# Editing a minibinder against a toxin from Gammaproteobacteria

Target toxin: MSDEVIKFLLKFKQVAASGGIDLVPRPDTIATLNYLGYTKKDLEEILMGLSVTDYCRGPLPDKGRPGELWEFGKNFDGYEVYIKLKVIEVGCSNIAKCISFHISTHPLKYPYKGSLQE

Starting binder: NELSEEEANKETIKKLQEIAKEKGIDFDGNLDPESLAKVLKEVVEMWAKKFPEDYTDPNDEKEREQGVKLLILIAKKNPKKFLKIMREILKMLQ

Modelled complex:
């Protein structure tokens, strides 16, 4: 249920607050940040503000790589943005990664939108 | 500097034309959506090969197709901003 999403978000935000966010610079993420006029600092503030109502899907396996993927969505200036996050262990520390942050080309589904349980 | 920006835009188009030529794609430097989509598919594919860690599955065409669609949308709405974005993408590919 939504408590697993809340646990993930708490972990992601804790890791991000102590070590920052590792942004993966895919062409569509580069394009989205440039098009919307967002800096990396703006991106980090946006990710720190995610809630369970923004959740779309996950956990999902990241083929051939450590860590599970968690998908979110949020609207910015009339654009629906797809967000893909994970937390991985590297040595004795954790890394908060943003794998995707790009304008979506299809509608996203939000299983917990309008839900305030837990 | 406007002159420097014009030179950068010309170089960006030239790099896209070079990619098109190597892959047998007819692209005259006009940002026509049909021919541009073919070139951008190659650019995104080059990215996925160079930086496979950027994708859940670098062999999955679905992720790359979404990226191409977004780049085309931007090129239609704001060609100058599109060229600035492409300049950054192509710089990271070199």
């Amino acid at each position: 249920m939504s408590d697993e999403v809340i646990k993930f978000l708490l972990k992601f935000k804790q890791v991000a607050a102590s070590g920052g966010i590792d942004l993966v610079p895919r062409p569509d993420t580069i394009a989205t940040l440039n098009y919307l006029g967002y800096t990396k600092k703006d991106l980090e503030e946006i990710l720190m503000g995610l809630s369970v109502t923004d959740y779309c899907r996950g956990p999902l396996p990241d083929k051939g790589r450590p860590g599970e993927l968690w998908e979110f969505g949020k609207n910015f200036d009339g654009y629906e943005v797809y967000i893909k996050l994970k937390v991985i262990e590297v040595g004795c520390s954790n890394i908060a990664k943003c794998i995707s942050f790009h304008i979506s080309t299809h509608p996203l589904k939000y299983p917990y939108k309008g839900s305030l349980q837990e | 500097n406007e002159l420097s920006e014009e030179e950068a835009n010309k170089e960006t188009i030239k790099k896209l034309q070079e990619i098109a030529k190597e892959k047998g794609i007819d692209f005259d430097g006009n940002l026509d959506p049909e021919s541009l989509a073919k070139v951008l598919k190659e650019v995104v594919e080059m990215w996925a090969k160079k930086f496979p860690e950027d994708y859940t599955d670098p062999n999955d065409e679905k992720e790359r197709e979404q990226g191409v669609k977004l780049l085309i949308l931007i090129a239609k709405k704001n060609p100058k901003k599109f060229l600035k974005i492409m300049r950054e993408i192509l710089k990271m590919l070199q």

All structures and binding outcomes here are computed predictions, with no affinity measurements behind them.

## Variant 1

Q: The binder's loop residue Tyr55 packs against target Arg26 and hydrogen-bonds to target Arg65 through its backbone. What does phenylalanine in place of Tyr55 do?

A: Computed binding drops steeply, and no reliable bound arrangement emerges. Only a hydroxyl is removed, so it probably matters, though the contacts do not show how.

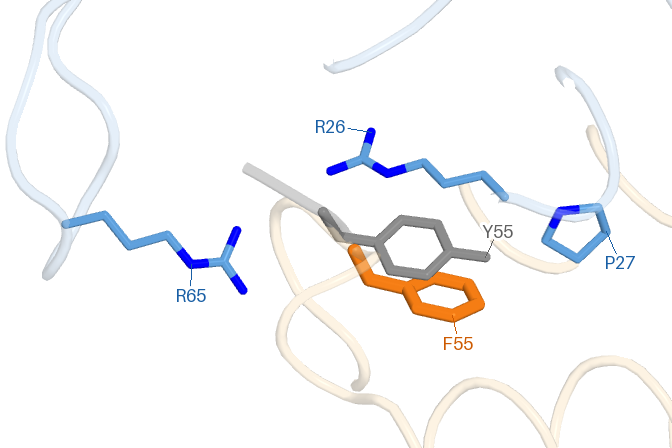
Phenylalanine in place of Tyr55 near target Arg26, Pro27 and Arg65, with the old side chain gray, the new one orange and target residues blue. Only one of the repeated predictions is pictured each time, with dashes for its possible hydrogen bonds; the text counts only contacts that most of the models share.

## Variant 2

Q: Binder Asn9, in helix 1, has no lasting contact with the target. How does aspartate in place of Asn9 fare?

A: The ranking hardly moves. Aspartate also stays off the target, so its charge probably goes unfelt.

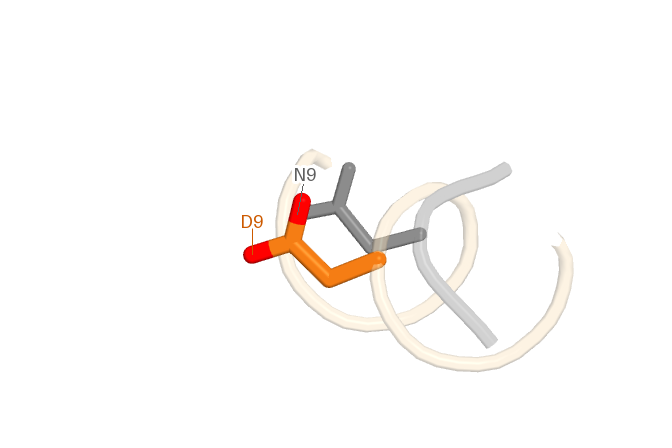
Aspartate in place of Asn9, with no target residue close enough to draw.

## Variant 3

Q: Trp47, in binder helix 2, lies against target Pro25, Arg26, Pro27 and Ile30. What follows from glutamine in place of Trp47?

A: The variant ranks far lower, and its placement on the target becomes uncertain. A smaller, polar side chain likely cannot cover this largely nonpolar patch.

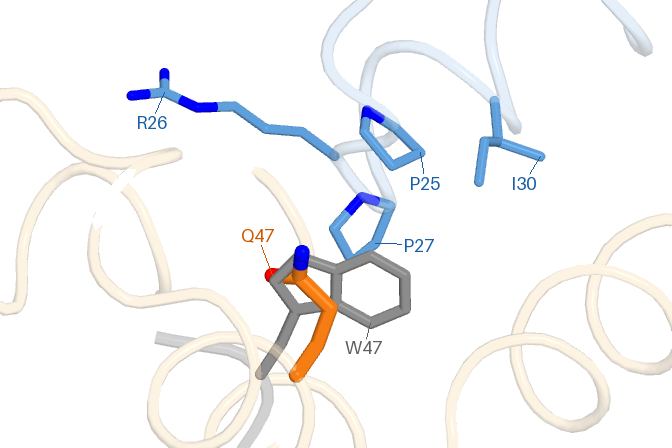
Glutamine in place of Trp47, with target Pro25, Arg26, Pro27 and Ile30.

## Variant 4

Q: Lys81, in binder helix 4, rests on target Tyr35. What about phenylalanine in place of Lys81?

A: Computed binding goes down sharply. The ring meets target Asn34 instead, the binder shifts, and its Trp47 loses target Ile30. A rigid ring may fit poorly where flexible lysine lay.

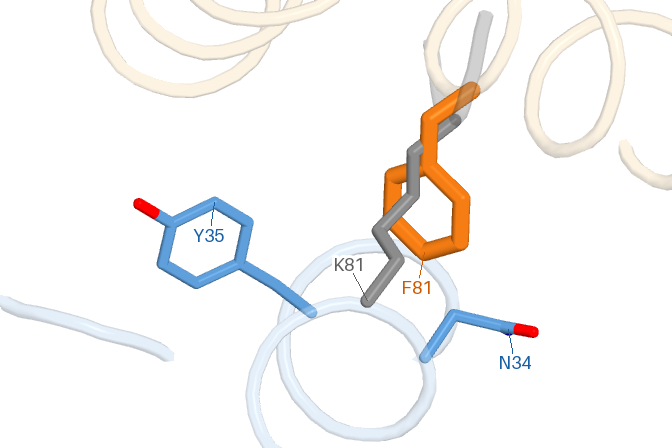
Phenylalanine in place of Lys81, with target Asn34 and Tyr35.

## Variant 5

Q: Asp54, in the binder's loop, packs against target Val24 and Arg26. What does serine in place of Asp54 do?

A: Computed binding goes up greatly, making this the running best. Ser54 hydrogen-bonds to the backbone of target Pro25 and, through its own backbone, to target Arg26, which it still packs against. Binder Trp47 also gains a hydrogen bond to Pro25's backbone, and binder Glu53 reaches target Val24 and Arg65. A small, neutral donor probably suits the backbone carbonyl better than a carboxylate does.

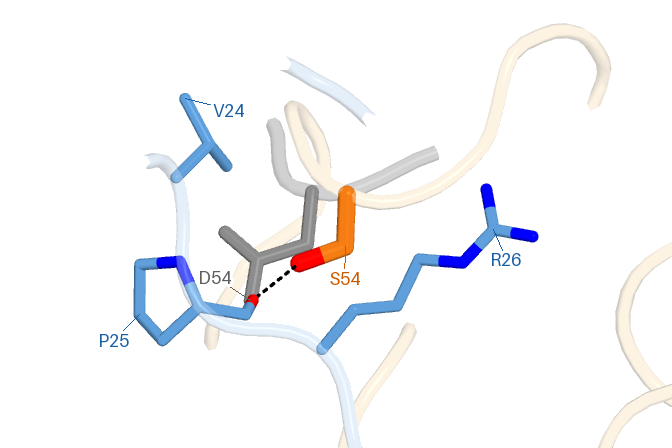
Serine in place of Asp54, with target Val24, Pro25 and Arg26.

## Variant 6

Q: Leu71, in binder helix 3, only grazes target Pro27 and Ala31. How does phenylalanine in place of Leu71 compare with the running best?

A: It ranks lower. The ring packs on both residues and the binder's loop adds contacts, but binder Met92 loses target Pro25. The extra bulk may displace neighboring side chains.

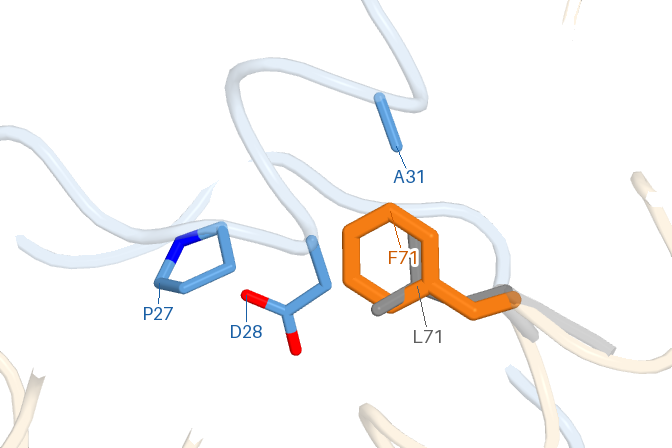
Phenylalanine in place of Leu71, with target Pro27, Asp28 and Ala31.

## Variant 7

Q: The binder's loop residue Glu53 touches target Val24 and Arg65 and forms a salt bridge with target Lys97. What about aspartate in place of Glu53?

A: Computed binding holds about level. The shorter acid trades those contacts for a salt bridge with Arg65, apparently an even exchange.

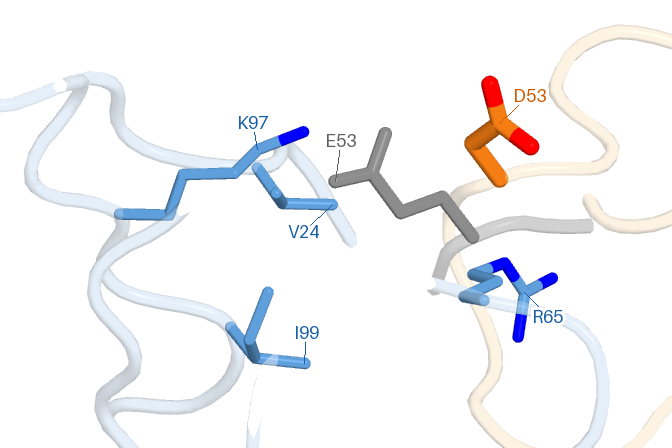
Aspartate in place of Glu53, with target Val24, Arg65, Lys97 and Ile99.

## Variant 8

Q: Leu70, in binder helix 3, sits against target Asp28 and Ile103. What follows from histidine in place of Leu70?

A: It ranks much lower, despite hydrogen bonds to target Asp28, His102 and the backbone of Ile103. These may not repay the cost of burying a polar ring and losing nonpolar packing on Ile103.

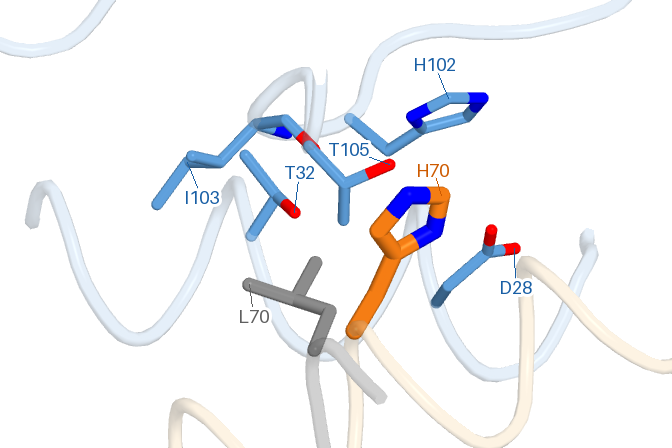
Histidine in place of Leu70, with target Asp28, His102 and Ile103.

## Variant 9

Q: Ile89, in binder helix 4, packs against target Pro27 and Ile30. How does valine in place of Ile89 fare?

A: The rank is essentially unchanged. Valine keeps both contacts, so the missing carbon seems dispensable.

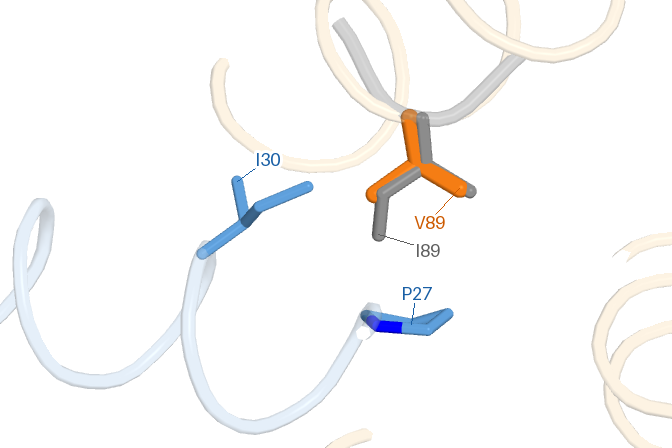
Valine in place of Ile89, with target Pro27 and Ile30.

## Variant 10

Q: The backbone of Pro52, in the binder's loop, hydrogen-bonds to target Arg65. What does tyrosine in place of Pro52 do?

A: Computed binding goes far down. That bond survives, but contacts rearrange: binder Trp47 trades target Ile30 for Val24, binder Glu53 loses target Val24 and Arg65, and binder Glu63 nears the like-charged target Asp28. A new salt bridge from binder Asp60 to target Arg26 does not compensate. Proline's rigidity probably holds the loop in shape.

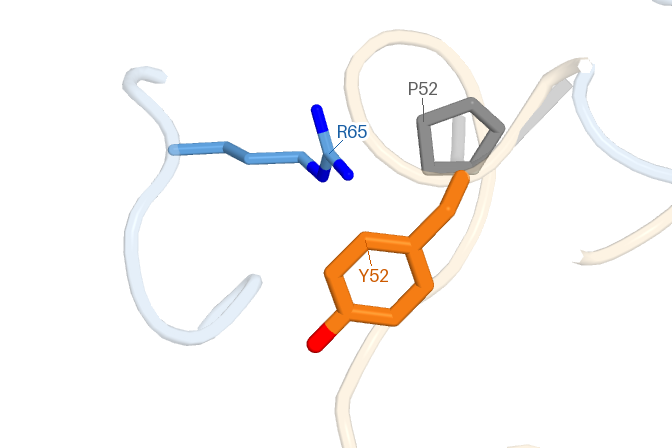
Tyrosine in place of Pro52, with target Arg65.

## Variant 11

Q: The binder's Lys84, in helix 4, makes no consistent target contact. What about glutamine in place of Lys84?

A: It ranks alongside the running best. Glutamine brushes target Asn34, and binder Lys81 gains a hydrogen bond to that residue, but these peripheral contacts seem to add little.

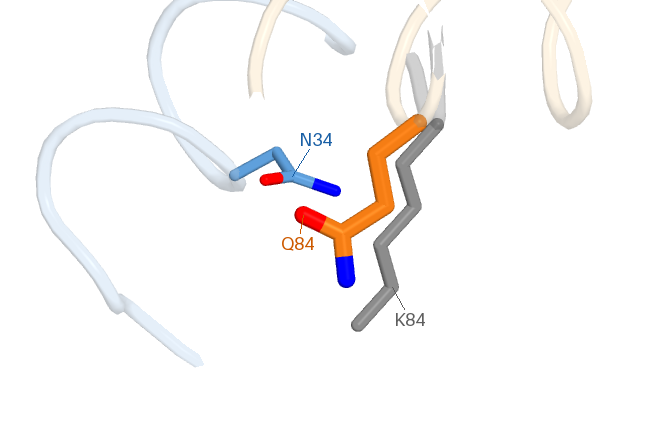
Glutamine in place of Lys84, with target Asn34.

## Variant 12

Q: Asp57, in the binder's loop, forms a salt bridge with target Lys63. How does leucine in place of Asp57 fare?

A: It ranks higher and becomes the running best, with Ser54 retained. Leu57 packs against target Lys63 and Arg65, while its backbone hydrogen-bonds to target Asp62 and the backbone of Lys63. Binder Thr56 gains target Asp62 and Leu69, though binder Glu53 loses target Val24 and Lys97. Closer pairing of the two loops likely outweighs the lost salt bridges.

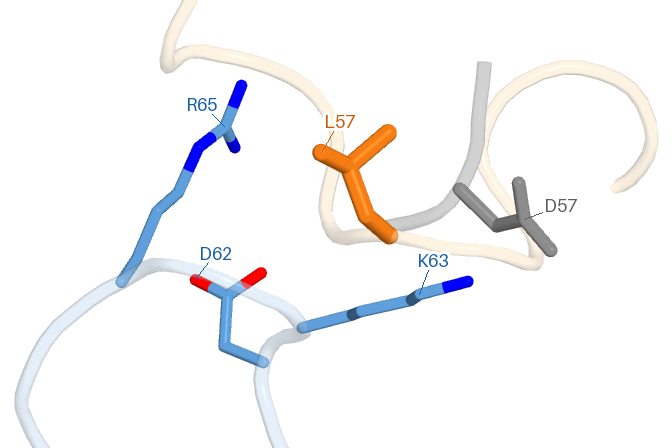
Leucine in place of Asp57, with target Asp62, Lys63 and Arg65.

## Variant 13

Q: Lys77, in binder helix 3, hydrogen-bonds to target Tyr79. What follows from asparagine in place of Lys77?

A: Computed binding stays much the same. Asparagine loses the bond and just skims target Tyr35, suggesting that the bond contributes little.

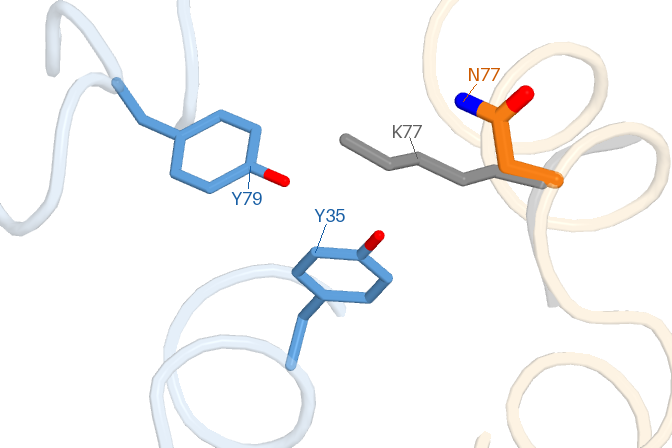
Asparagine in place of Lys77, with target Tyr35 and Tyr79.

## Variant 14

Q: Binder Leu71 still lightly touches target Pro27 and Ala31. With Leu57 present, what does phenylalanine in place of Leu71 do?

A: This variant ranks far below the running best. The ring packs on both residues and binder Glu53 regains its salt bridge with target Lys97, but binder Met92 again leaves target Pro25. Crowding remains a plausible cause.

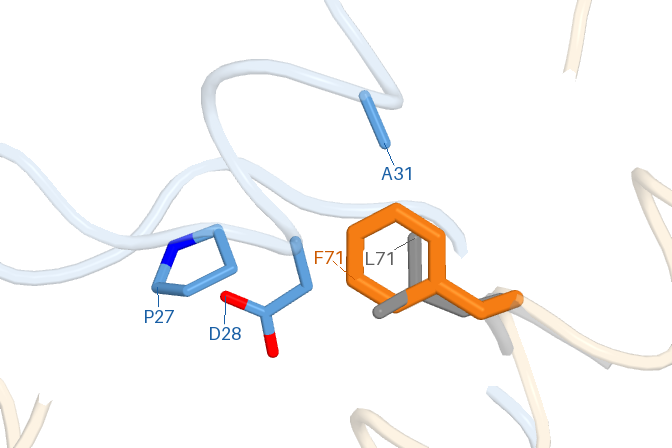
Phenylalanine in place of Leu71, with target Pro27, Asp28 and Ala31.

## Variant 15

Q: At that same light contact with target Pro27 and Ala31, what about alanine in place of Leu71?

A: Computed binding falls heavily. Alanine keeps no stable target contact, and binder Leu57 loses its hold on target Asp62 and Lys63. Since larger and smaller residues both rank lower, leucine may be a well-sized spacer that positions the rest of the binder.

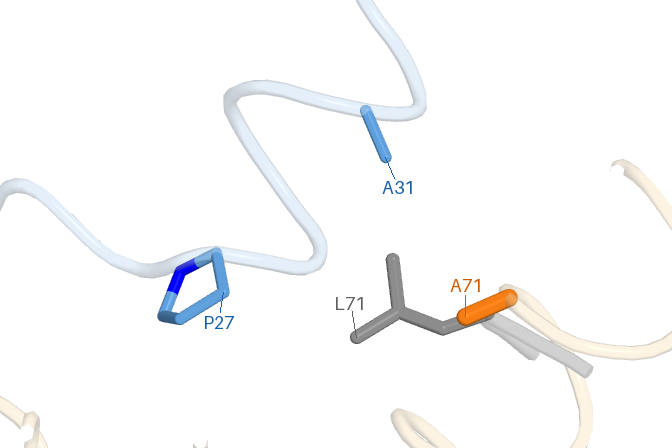
Alanine in place of Leu71, with target Pro27 and Ala31.

## Variant 16

Q: Binder Lys81 still rests on target Tyr35. How does tryptophan in place of Lys81 fare?

A: It ranks much lower. Tryptophan packs on target Asn34 and Tyr35, but binder Leu57 loses target Arg65, and binder Glu53 approaches the like-charged target Asp22. As with phenylalanine, a bulky ring here appears to disturb distant contacts, though losing the charge may also matter.

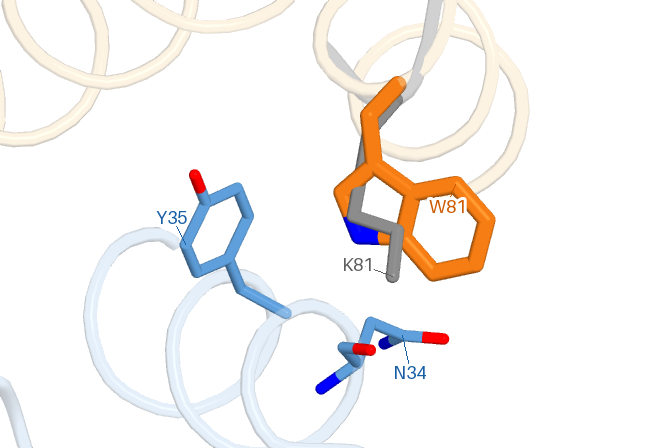
Tryptophan in place of Lys81, with target Asn34 and Tyr35.

## Variant 17

Q: Lys69, in binder helix 3, makes only glancing contact with target Thr105. What does aspartate in place of Lys69 do?

A: The ranking barely changes. Aspartate has no persistent target contact, so neither the light touch nor the positive charge seems needed.

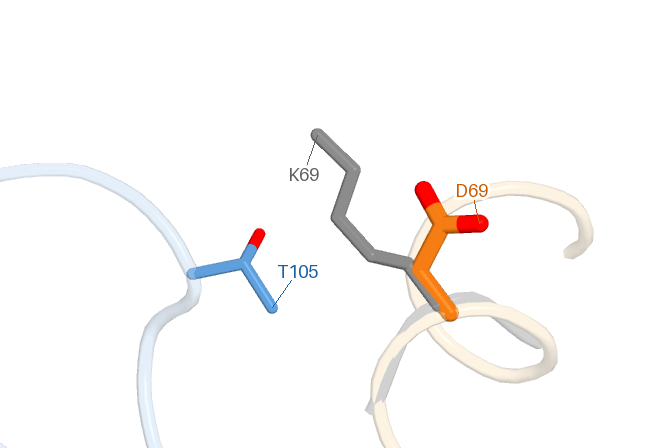
Aspartate in place of Lys69, with target Thr105.

## Variant 18

Q: With binder Lys69 just reaching target Thr105, what follows from arginine in place of Lys69?

A: Computed binding is about even with the running best. Arginine packs against Thr105, probably too near the interface's edge to count.

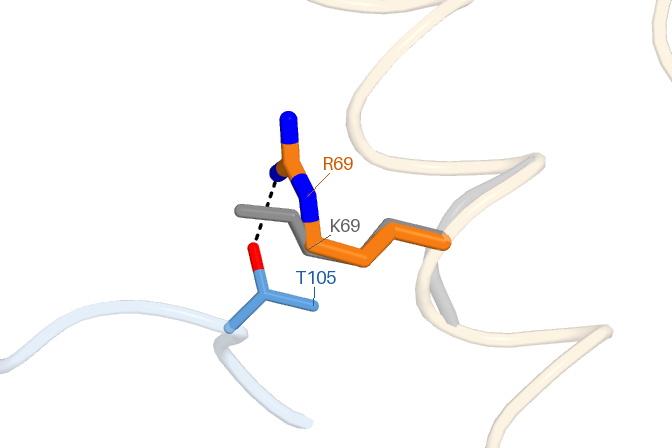
Arginine in place of Lys69, with target Thr105.

## Variant 19

Q: At the same site beside target Thr105, how does leucine in place of Lys69 fare?

A: There is no clear difference in rank. Leucine packs on Thr105, while binder Glu53 pairs with target Lys97 and binder Glu63 packs on target Arg26. The position appears indifferent to acidic, basic or nonpolar side chains.

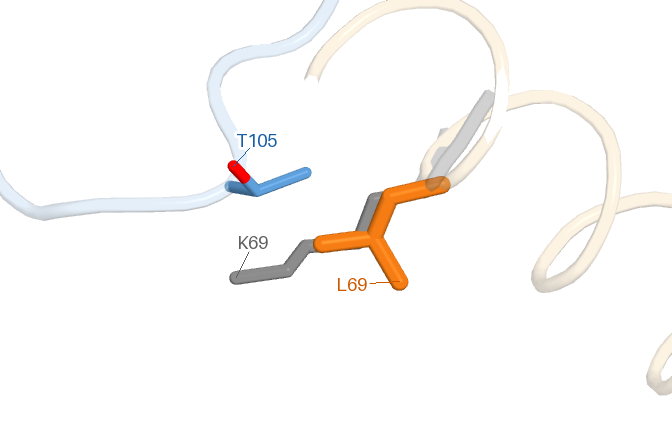
Leucine in place of Lys69, with target Thr105.

## The final design

The best design overall is variant 12, carrying serine in place of Asp54 and leucine in place of Asp57. It ranks far higher than the start, and its interface is predicted with confidence.

Final binder: NELSEEEANKETIKKLQEIAKEKGIDFDGNLDPESLAKVLKEVVEMWAKKFPESYTLPNDEKEREQGVKLLILIAKKNPKKFLKIMREILKMLQ

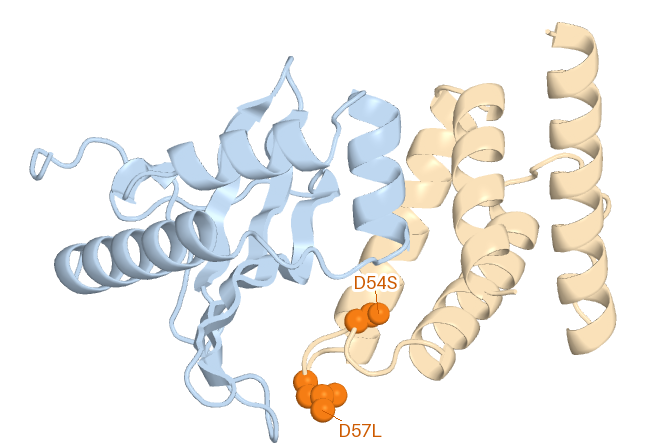
The final complex, with the target pale blue, the binder pale orange and the side chains that differ from the start as orange spheres.

## What this target wants

The predictions favor covering the target's Pro25 to Ile30 stretch with binder Trp47 and Tyr55, supported by Met92 and isoleucine or valine at 89. Binder Glu63, never edited, forms salt bridges with target Arg26 and Lys84.

In the binder's loop, they favor rigid proline at 52, a small hydrogen-bond donor at 54, and leucine at 57 against the target's Lys63 and Arg65. In the binder's helices, they favor leucine at 70 and 71 and flexible lysine at 81. Binder positions 9, 53, 69, 77 and 84 tolerate the edits tried.

They disfavor glutamine at binder position 47, histidine at 70, removing Tyr55's hydroxyl, shrinking Leu71, and aromatic rings at 52, 71 or 81. Added local contacts do not guarantee higher computed binding, particularly when contacts elsewhere give way.